# Designing a minibinder for RNA polymerase subunit sigma-24

The target is bacterial RNA polymerase subunit sigma-24: MNILEDDIIQRLKEDDKKALTLIYNAYWKPLFLSSYNLLKNKELCEEIIQDVFIDLWNNREKIQIKISLNSYLYACTRYKVFAQFRKQKMIRVELYEDLEKRFQYATPETKIMHKELVDQINIVVNTLPKKCQKVYKLSRNNQLSHKEIAEKLNISTKTVENHIGYALKVLRGALGSMLSIELLVFLAENIK

The starting binder is: MSDDERDDELFREMMRLMRELFDSIGGDTDEIFRRMKRVVRRMSPEFRRDLRMLFPLVFFLIE

Modelled complex:
């Protein structure tokens, strides 16, 4: 399907409104259900979906082919749902619990995106030197502070910081394309 | 200054840093992430959680 996505995105960049219609027909219902599961407000979700496709059209020349159209559209929808929660100043405790449940089970595509991210992180972490892996996993999997790790491993906190810093440097380099996808949606909403 | 007003100002600073980060991908981004870390630490815990849900990979790479 990547070849078909590349073709339809290129047609979109050539101002072909039929391409927009094909994308709308393929995605409007899953995107609506995703937002409705979070907001429970039909009219607001309809507005969000309309805005997502208006933004897709307006930003069509800036869309990088390196990203999945599915991931792009879901990220746009997620951003607009979050903006609505901020605008309405909803009760955060209930909102957080509901959002996590709803995003986790909202669509099969949401589950696939989480798995891809986790898999890529694990691949990169497995390339780190073993001492670095140990420090990194204690920090991220066991949620220990740098001081706690230093005490546990009988090393200085500076040594812990150096291991974490190196791990993050490697991850930042290796995950650049995924990072670009996450940022592109945000920047498209805040251009102009 | 209220927490909401402070979070709004910090969000605008975060947006500027995210643009710098996007433009710098492929190069050295460590200083941009250090600046982001300082901004995030000044946010209220609730606002930080909201942004973490929106930008899970950025926040993962800050720490």

Every verdict on binding comes from a predicted interface, so structures and outcomes alike are computed, not measured.

## Phe22Ile and Ile25Lys

How would you describe this step's impact on binding? Most likely very negative compared with the current lead, which is the starting design.

Binder Phe22, in helix 1, lies against target Ser180, Leu183, Leu184 and Leu187, while loop residue Ile25 meets target Gly176, Leu179 and Ser180. The variant has no reliable pose. A smaller side chain and a new charge may both suit this oily surface poorly.

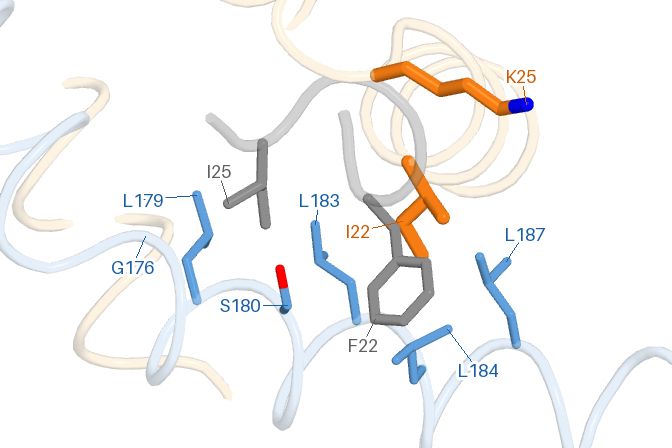
Phe22Ile and Ile25Lys near target Leu179, Leu183 and Leu187, with old side chains gray, new ones orange and target residues blue. Dashes in these pictures mark polar contacts in a single prediction; only those that persist from model to model count as bonds in the text.

## Asp50Tyr and Phe55Ile

Is this variant predicted to bind more strongly? No, it appears far weaker.

Binder Asp50, in helix 3, forms a salt bridge with target Arg92 and a hydrogen bond with target Tyr96. The binder's loop residue Phe55 rests on target Glu182 and Phe186. Neither replacement can be placed with confidence.

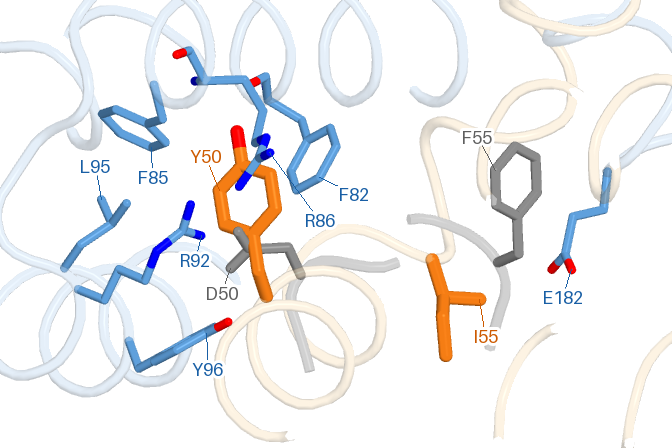
Asp50Tyr and Phe55Ile, overlaid on the earlier pose, near target Arg92, Tyr96 and Glu182.

## Asp8Glu, Phe33Gln, Phe47Leu and Phe55Pro

How does this combination compare with the current lead? It probably falls far short.

Binder Asp8 only grazes target Arg86, but three contacting rings go too: Phe33 from target Arg172 and Leu179, Phe47 from target Arg86, and Phe55 from target Glu182 and Phe186. Losing so much aromatic surface may explain why no convincing pose emerges.

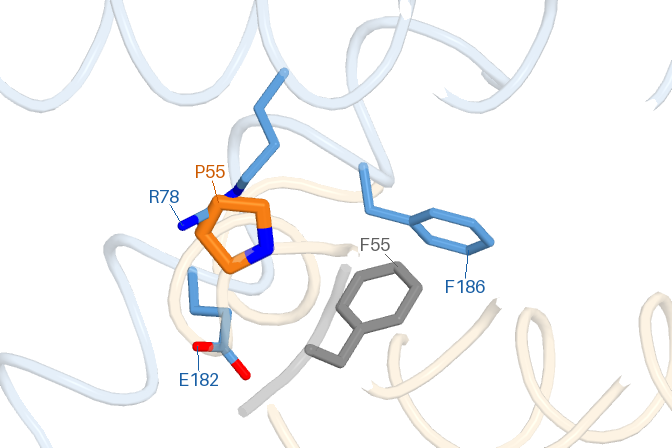
Phe55Pro, overlaid on the earlier pose, near target Arg78, Glu182 and Phe186.

## Asp30Trp and Phe47Trp

Does this pair compromise binding? Yes, severely, according to the prediction.

Binder Asp30, in helix 2, pairs with target Lys169 and Arg172, whereas neutral tryptophan merely brushes Arg172. Binder Trp47 keeps target Arg86 and adds Arg92, but binder Asp4 loses its salt bridge to target Lys89. The lost charge pairs plausibly outweigh the added bulk.

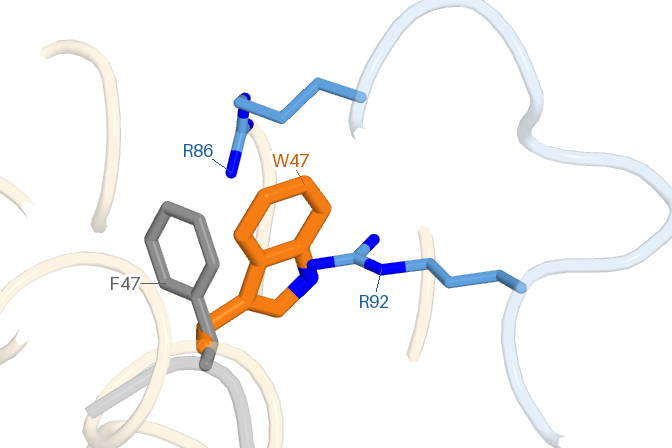
Phe47Trp beside target Arg86 and Arg92.

## Asp30Val and Phe33Tyr

Are these changes likely to hurt the interaction? Yes, they likely do.

Binder Val30 makes no lasting contact, forfeiting both salt bridges. Binder Tyr33 keeps target Arg172 but loses Leu179. This again suggests that the target's basic patch favors an acidic partner.

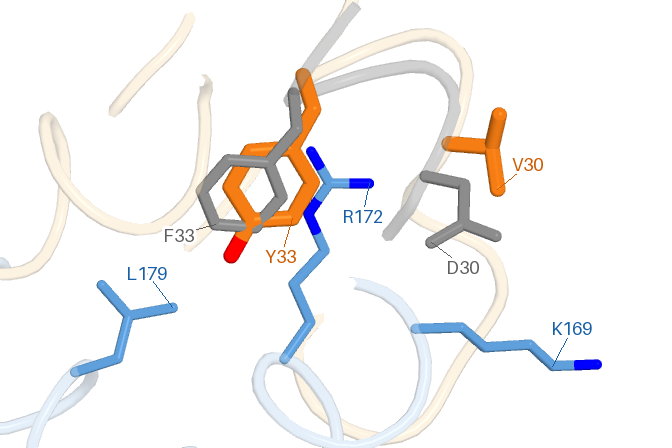
Phe33Tyr and Asp30Val near target Lys169, Arg172 and Leu179.

## Leu21Trp and Leu61Gln

Would this step likely loosen the binder's hold? Yes, it is expected to loosen greatly.

Binder Leu21 touches target Leu179 and Leu183, and Leu61, in helix 4, nestles against target Leu171, Arg172 and Leu179. The variant's pose is uncertain. Tryptophan may crowd one site, while polar glutamine may mismatch the other.

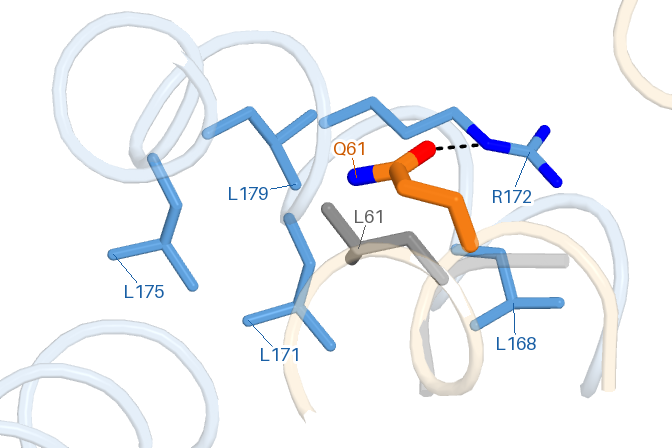
Leu61Gln near target Leu171, Arg172 and Leu179.

## Phe11Leu, Phe22Trp, Arg49Asn and Phe55Glu

What impact does this set have on binding? A strongly negative one, most likely.

Binder Phe11 and Phe55 both contact target Phe186, Phe22 covers the target's leucine patch, and Arg49 leans on target Tyr96. No dependable pose results, though binder Glu55 might be repelled by target Glu182.

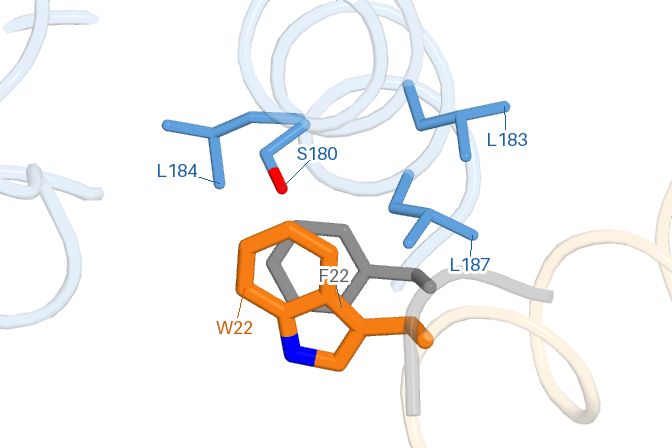
Phe22Trp, overlaid on the earlier pose, near target Leu183, Leu184 and Leu187.

## Glu46Ser and Ile62Gln

Is stronger binding predicted for this pair? No, it appears much weaker.

Binder Glu46 only skims target Arg92 and Tyr96, as Ile62 does target Leu168 and Arg172. Such faint contacts don't explain why the variant lacks a credible pose.

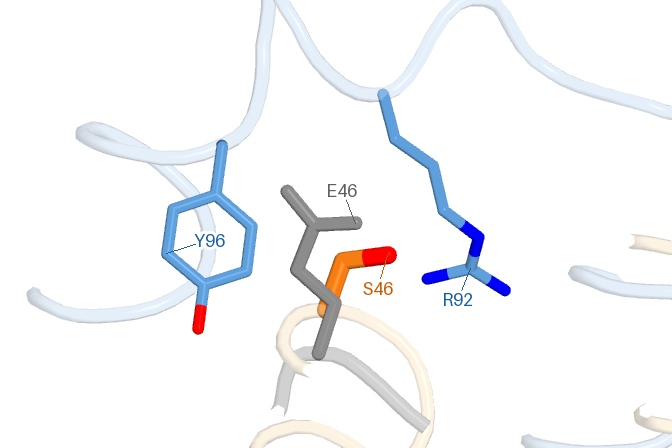
Glu46Ser near target Arg92 and Tyr96.

## Met18Phe, Phe22Lys, Glu46Asp and Phe60Trp

How does this variant measure up to the current lead? It probably underperforms badly.

Binder Met18 meets target Leu183 and Phe186, Phe60 meets target Ile121 and Leu171, and Glu46 is peripheral. With no trustworthy pose, the cause is unclear, but binder Lys22 would bring a charge among the target's leucines.

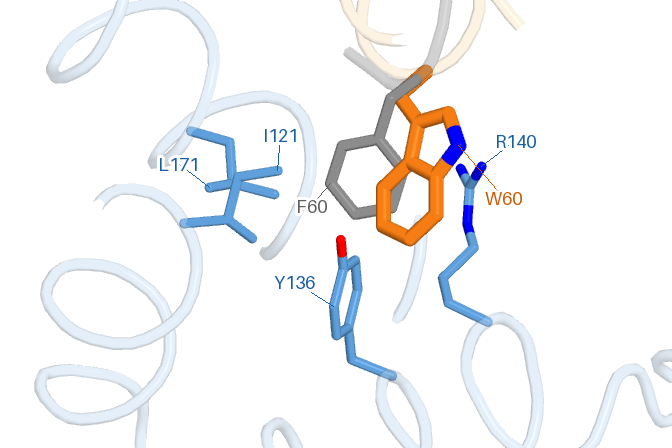
Phe60Trp near target Ile121, Tyr136, Arg140 and Leu171.

## Phe11Tyr, Asp30Phe, Arg49Asn and Leu57Phe

Is binding compromised by these changes? Yes, the predicted loss is large.

Binder Leu57 fits among target Leu117, Leu175, Met178 and Leu179, where a ring may be too bulky. Binder Phe30 cannot form salt bridges, and the binder's contacts with target Phe186 and Tyr96 at positions 11 and 49 are also at stake. The model finds no firm placement.

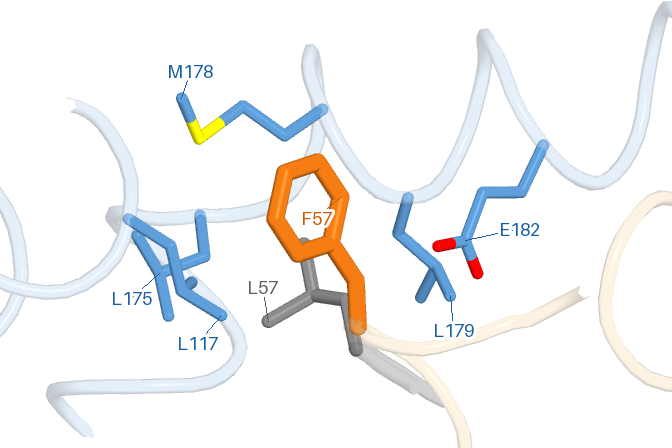
Leu57Phe near target Leu117, Leu175, Met178 and Leu179.

## Arg19Met, Phe22Pro, Asp50Thr and Val58Ile

Should we expect this step to hurt the interaction? Yes, it likely hurts a great deal.

Binder Arg19 and Phe22 share target Leu187, Asp50 pairs with target Arg92, and Val58's backbone hydrogen-bonds to target Glu182. The new pose is unresolved. Proline removes a ring's broad contact and may also distort helix 1.

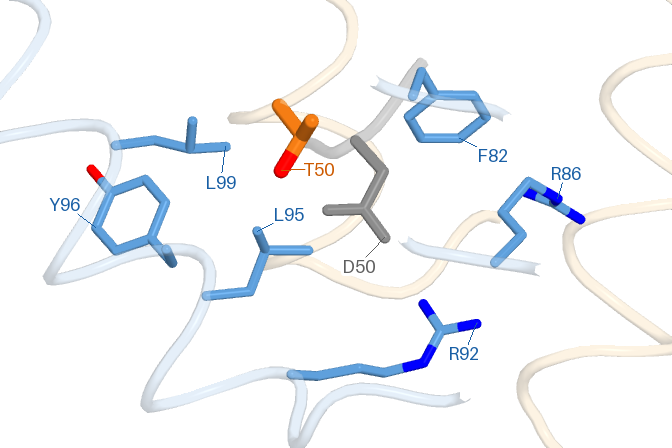
Asp50Thr near target Phe82, Arg92 and Tyr96.

## Ile25Leu and Leu61Tyr

Would these changes weaken the hold on the target? Yes, probably by a lot.

Binder Leu25 trades target Gly176 and Leu179 for Leu183. Binder Tyr61 hydrogen-bonds to the backbone of target Arg172 but leaves Leu171. The salt bridges to target Lys89 and Lys169 vanish, as does binder Leu21's contact with target Leu179, suggesting that the new shapes unsettle the wider fit.

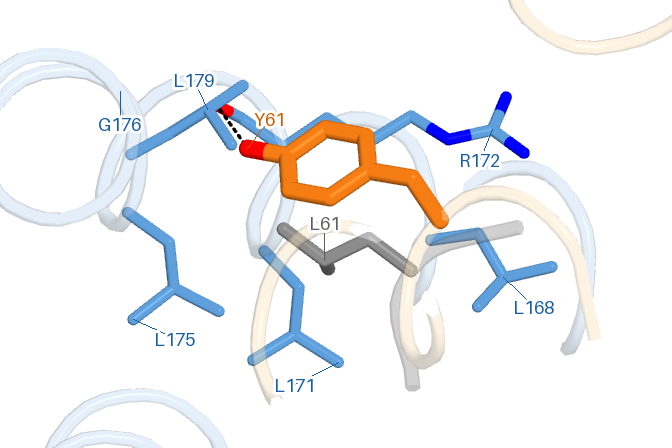
Leu61Tyr near target Leu171, Arg172 and Leu179.

## Phe11Tyr, Met15Glu, Asp50Leu and Phe60Tyr

How would you describe the effect on binding? Positive, most likely, and this variant becomes the current lead.

Binder Tyr60 keeps target Ile121 and its backbone bond to Arg140, leaves Leu171, and gains a hydrogen bond to target Tyr136, which its new hydroxyl could supply. Binder Leu50 gives up the Arg92 salt bridge and lies against target Arg86 and Tyr96. Binder Glu15 retains target Phe186, which Tyr11 now only brushes. No single change can claim the gain.

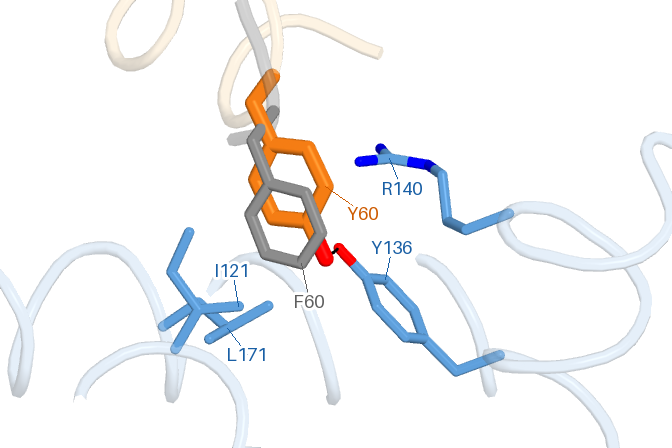
Phe60Tyr near target Ile121, Tyr136 and Arg140.

## Leu54Ala and Leu57Val

Is this variant predicted to bind more strongly than the current lead? Yes, it appears to, and both changes carry forward.

Binder Leu54, in helix 3, spans target Tyr79, Phe82, Ala83 and Arg86, whereas alanine touches only Phe82. Binder Val57 keeps target Met178 and Leu179 and adds side-chain contact with Leu117 and Glu182. Elsewhere, binder Asp8 gains a salt bridge to target Arg86, and Tyr11 settles on target Phe82 and Arg86. Smaller side chains may let the helices seat more closely.

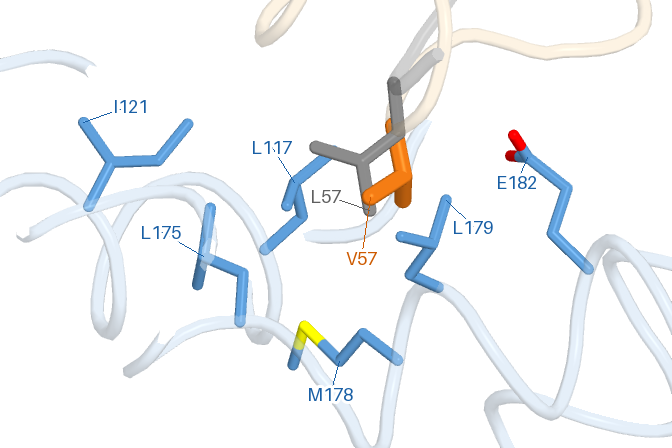
Leu57Val near target Leu117, Met178, Leu179 and Glu182.

## Arg49Ile and Val58Leu

How does this pair fare against the current lead? It probably matches it, so the lead stays.

Binder Arg49's salt bridge with target Glu100 gives way to isoleucine packing against target Tyr96, Leu99 and Glu100, perhaps an even trade. Binder Leu58 preserves valine's contact with target Leu179 and backbone bond to Glu182.

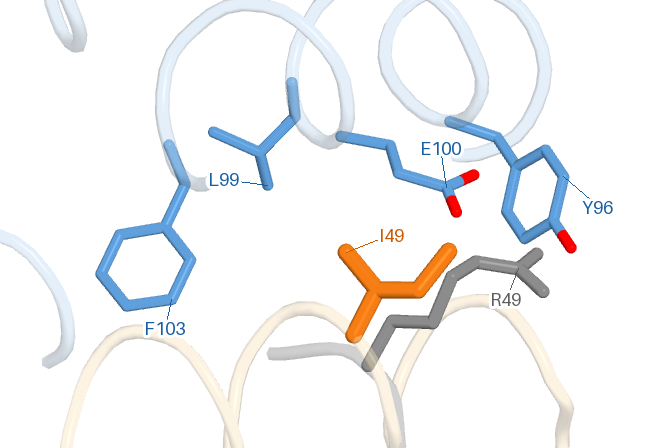
Arg49Ile near target Tyr96, Leu99 and Glu100.

## Thr29Gly, Phe47Leu, Met53Tyr and Glu63Gln

Do these changes compromise binding? Yes, it is predicted to weaken.

Binder Leu47 loses the ring's contacts with target Phe82 and Arg86. Binder Tyr53 keeps methionine's other partners, target Leu38, Arg78, Val81 and Phe103, but also leaves Phe82, so uncovering that ring may be the cost. Binder Gly29 drops a faint touch on target Arg172, and Gln63 shifts from target Leu168 to Arg140.

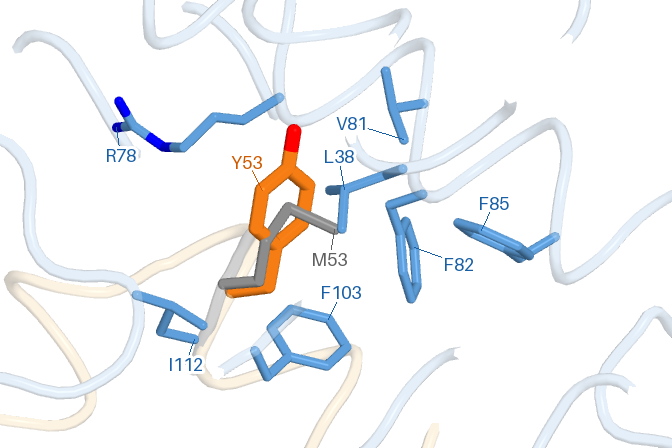
Met53Tyr near target Leu38, Arg78, Phe82 and Phe103.

## Tyr11Phe and Phe22Tyr

Is this exchange likely to harm the interaction? Yes, it likely is.

Binder Phe11 still meets target Phe82 and Arg86, while Tyr22 keeps the target's three leucines and adds Ser180. These contacts don't explain the decline, though a hydroxyl may be unwelcome on that oily patch.

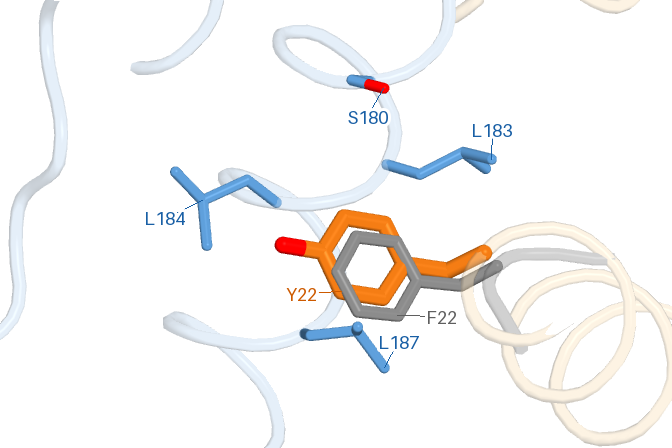
Phe22Tyr near target Ser180, Leu183, Leu184 and Leu187.

## Asp7Ile and Ala54Val

Would this step compromise the binder's grip? Yes, a sharp weakening is expected.

Binder Asp7 has no stable contact, and isoleucine scarcely reaches target Tyr96. Binder Val54 adds target Tyr79 to Phe82, but binder Leu50 loses target Phe85, and Met53 loses target Leu38 and Arg78. Branched valine may nudge helix 3 out of position.

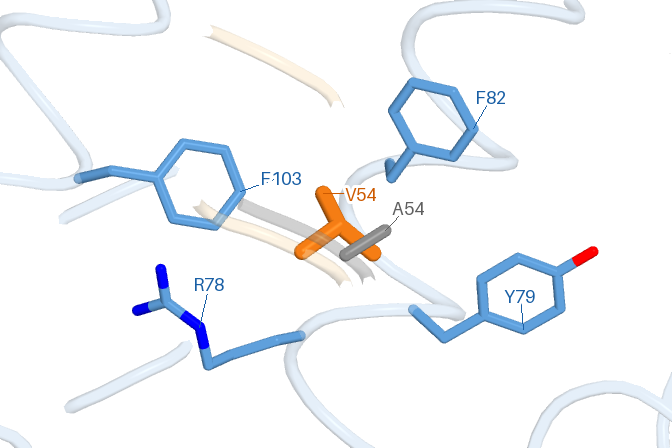
Ala54Val near target Arg78, Tyr79 and Phe82.

## What does this target want from a binder?

The best design carries Phe11Tyr, Met15Glu, Asp50Leu, Leu54Ala, Leu57Val and Phe60Tyr, and is predicted to bind far better than the start: MSDDERDDELYREMERLMRELFDSIGGDTDEIFRRMKRVVRRMSPEFRRLLRMAFPVVFYLIE

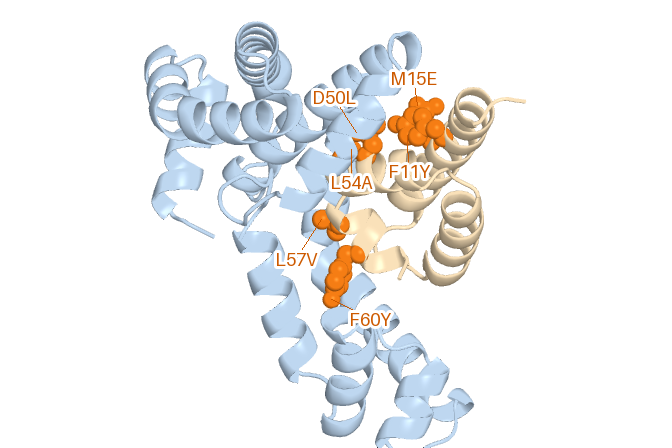
The final complex, with the target pale blue, the binder pale orange and changed side chains as orange spheres.

Since changes always come in groups, individual preferences are inferences. The predictions favor nonpolar binder residues Met18, Leu21, Phe22 and Ile25 along the target surface from Leu179 to Leu187, with Phe55 against target Phe186 and Leu61 against target Leu171 and Leu179. Around target Phe82, they favor binder Tyr11, Phe47, Leu50, Leu51 and Met53, with a small alanine at 54.

Compact Val57 suits the target pocket by Met178, and the backbone at binder positions 57 and 58 bonds to target Glu182. Binder Tyr60 offers a hydrogen bond to target Tyr136, while Asp8 and Asp30 pair with target Arg86 and Arg172. Binder positions 49 and 58 appear tolerant.

The predictions argue against replacing binder Phe22, Asp30, Phe33, Phe47, Phe55 or Leu61, adding bulk at 54 or 57, and placing charges against the target's leucine patch.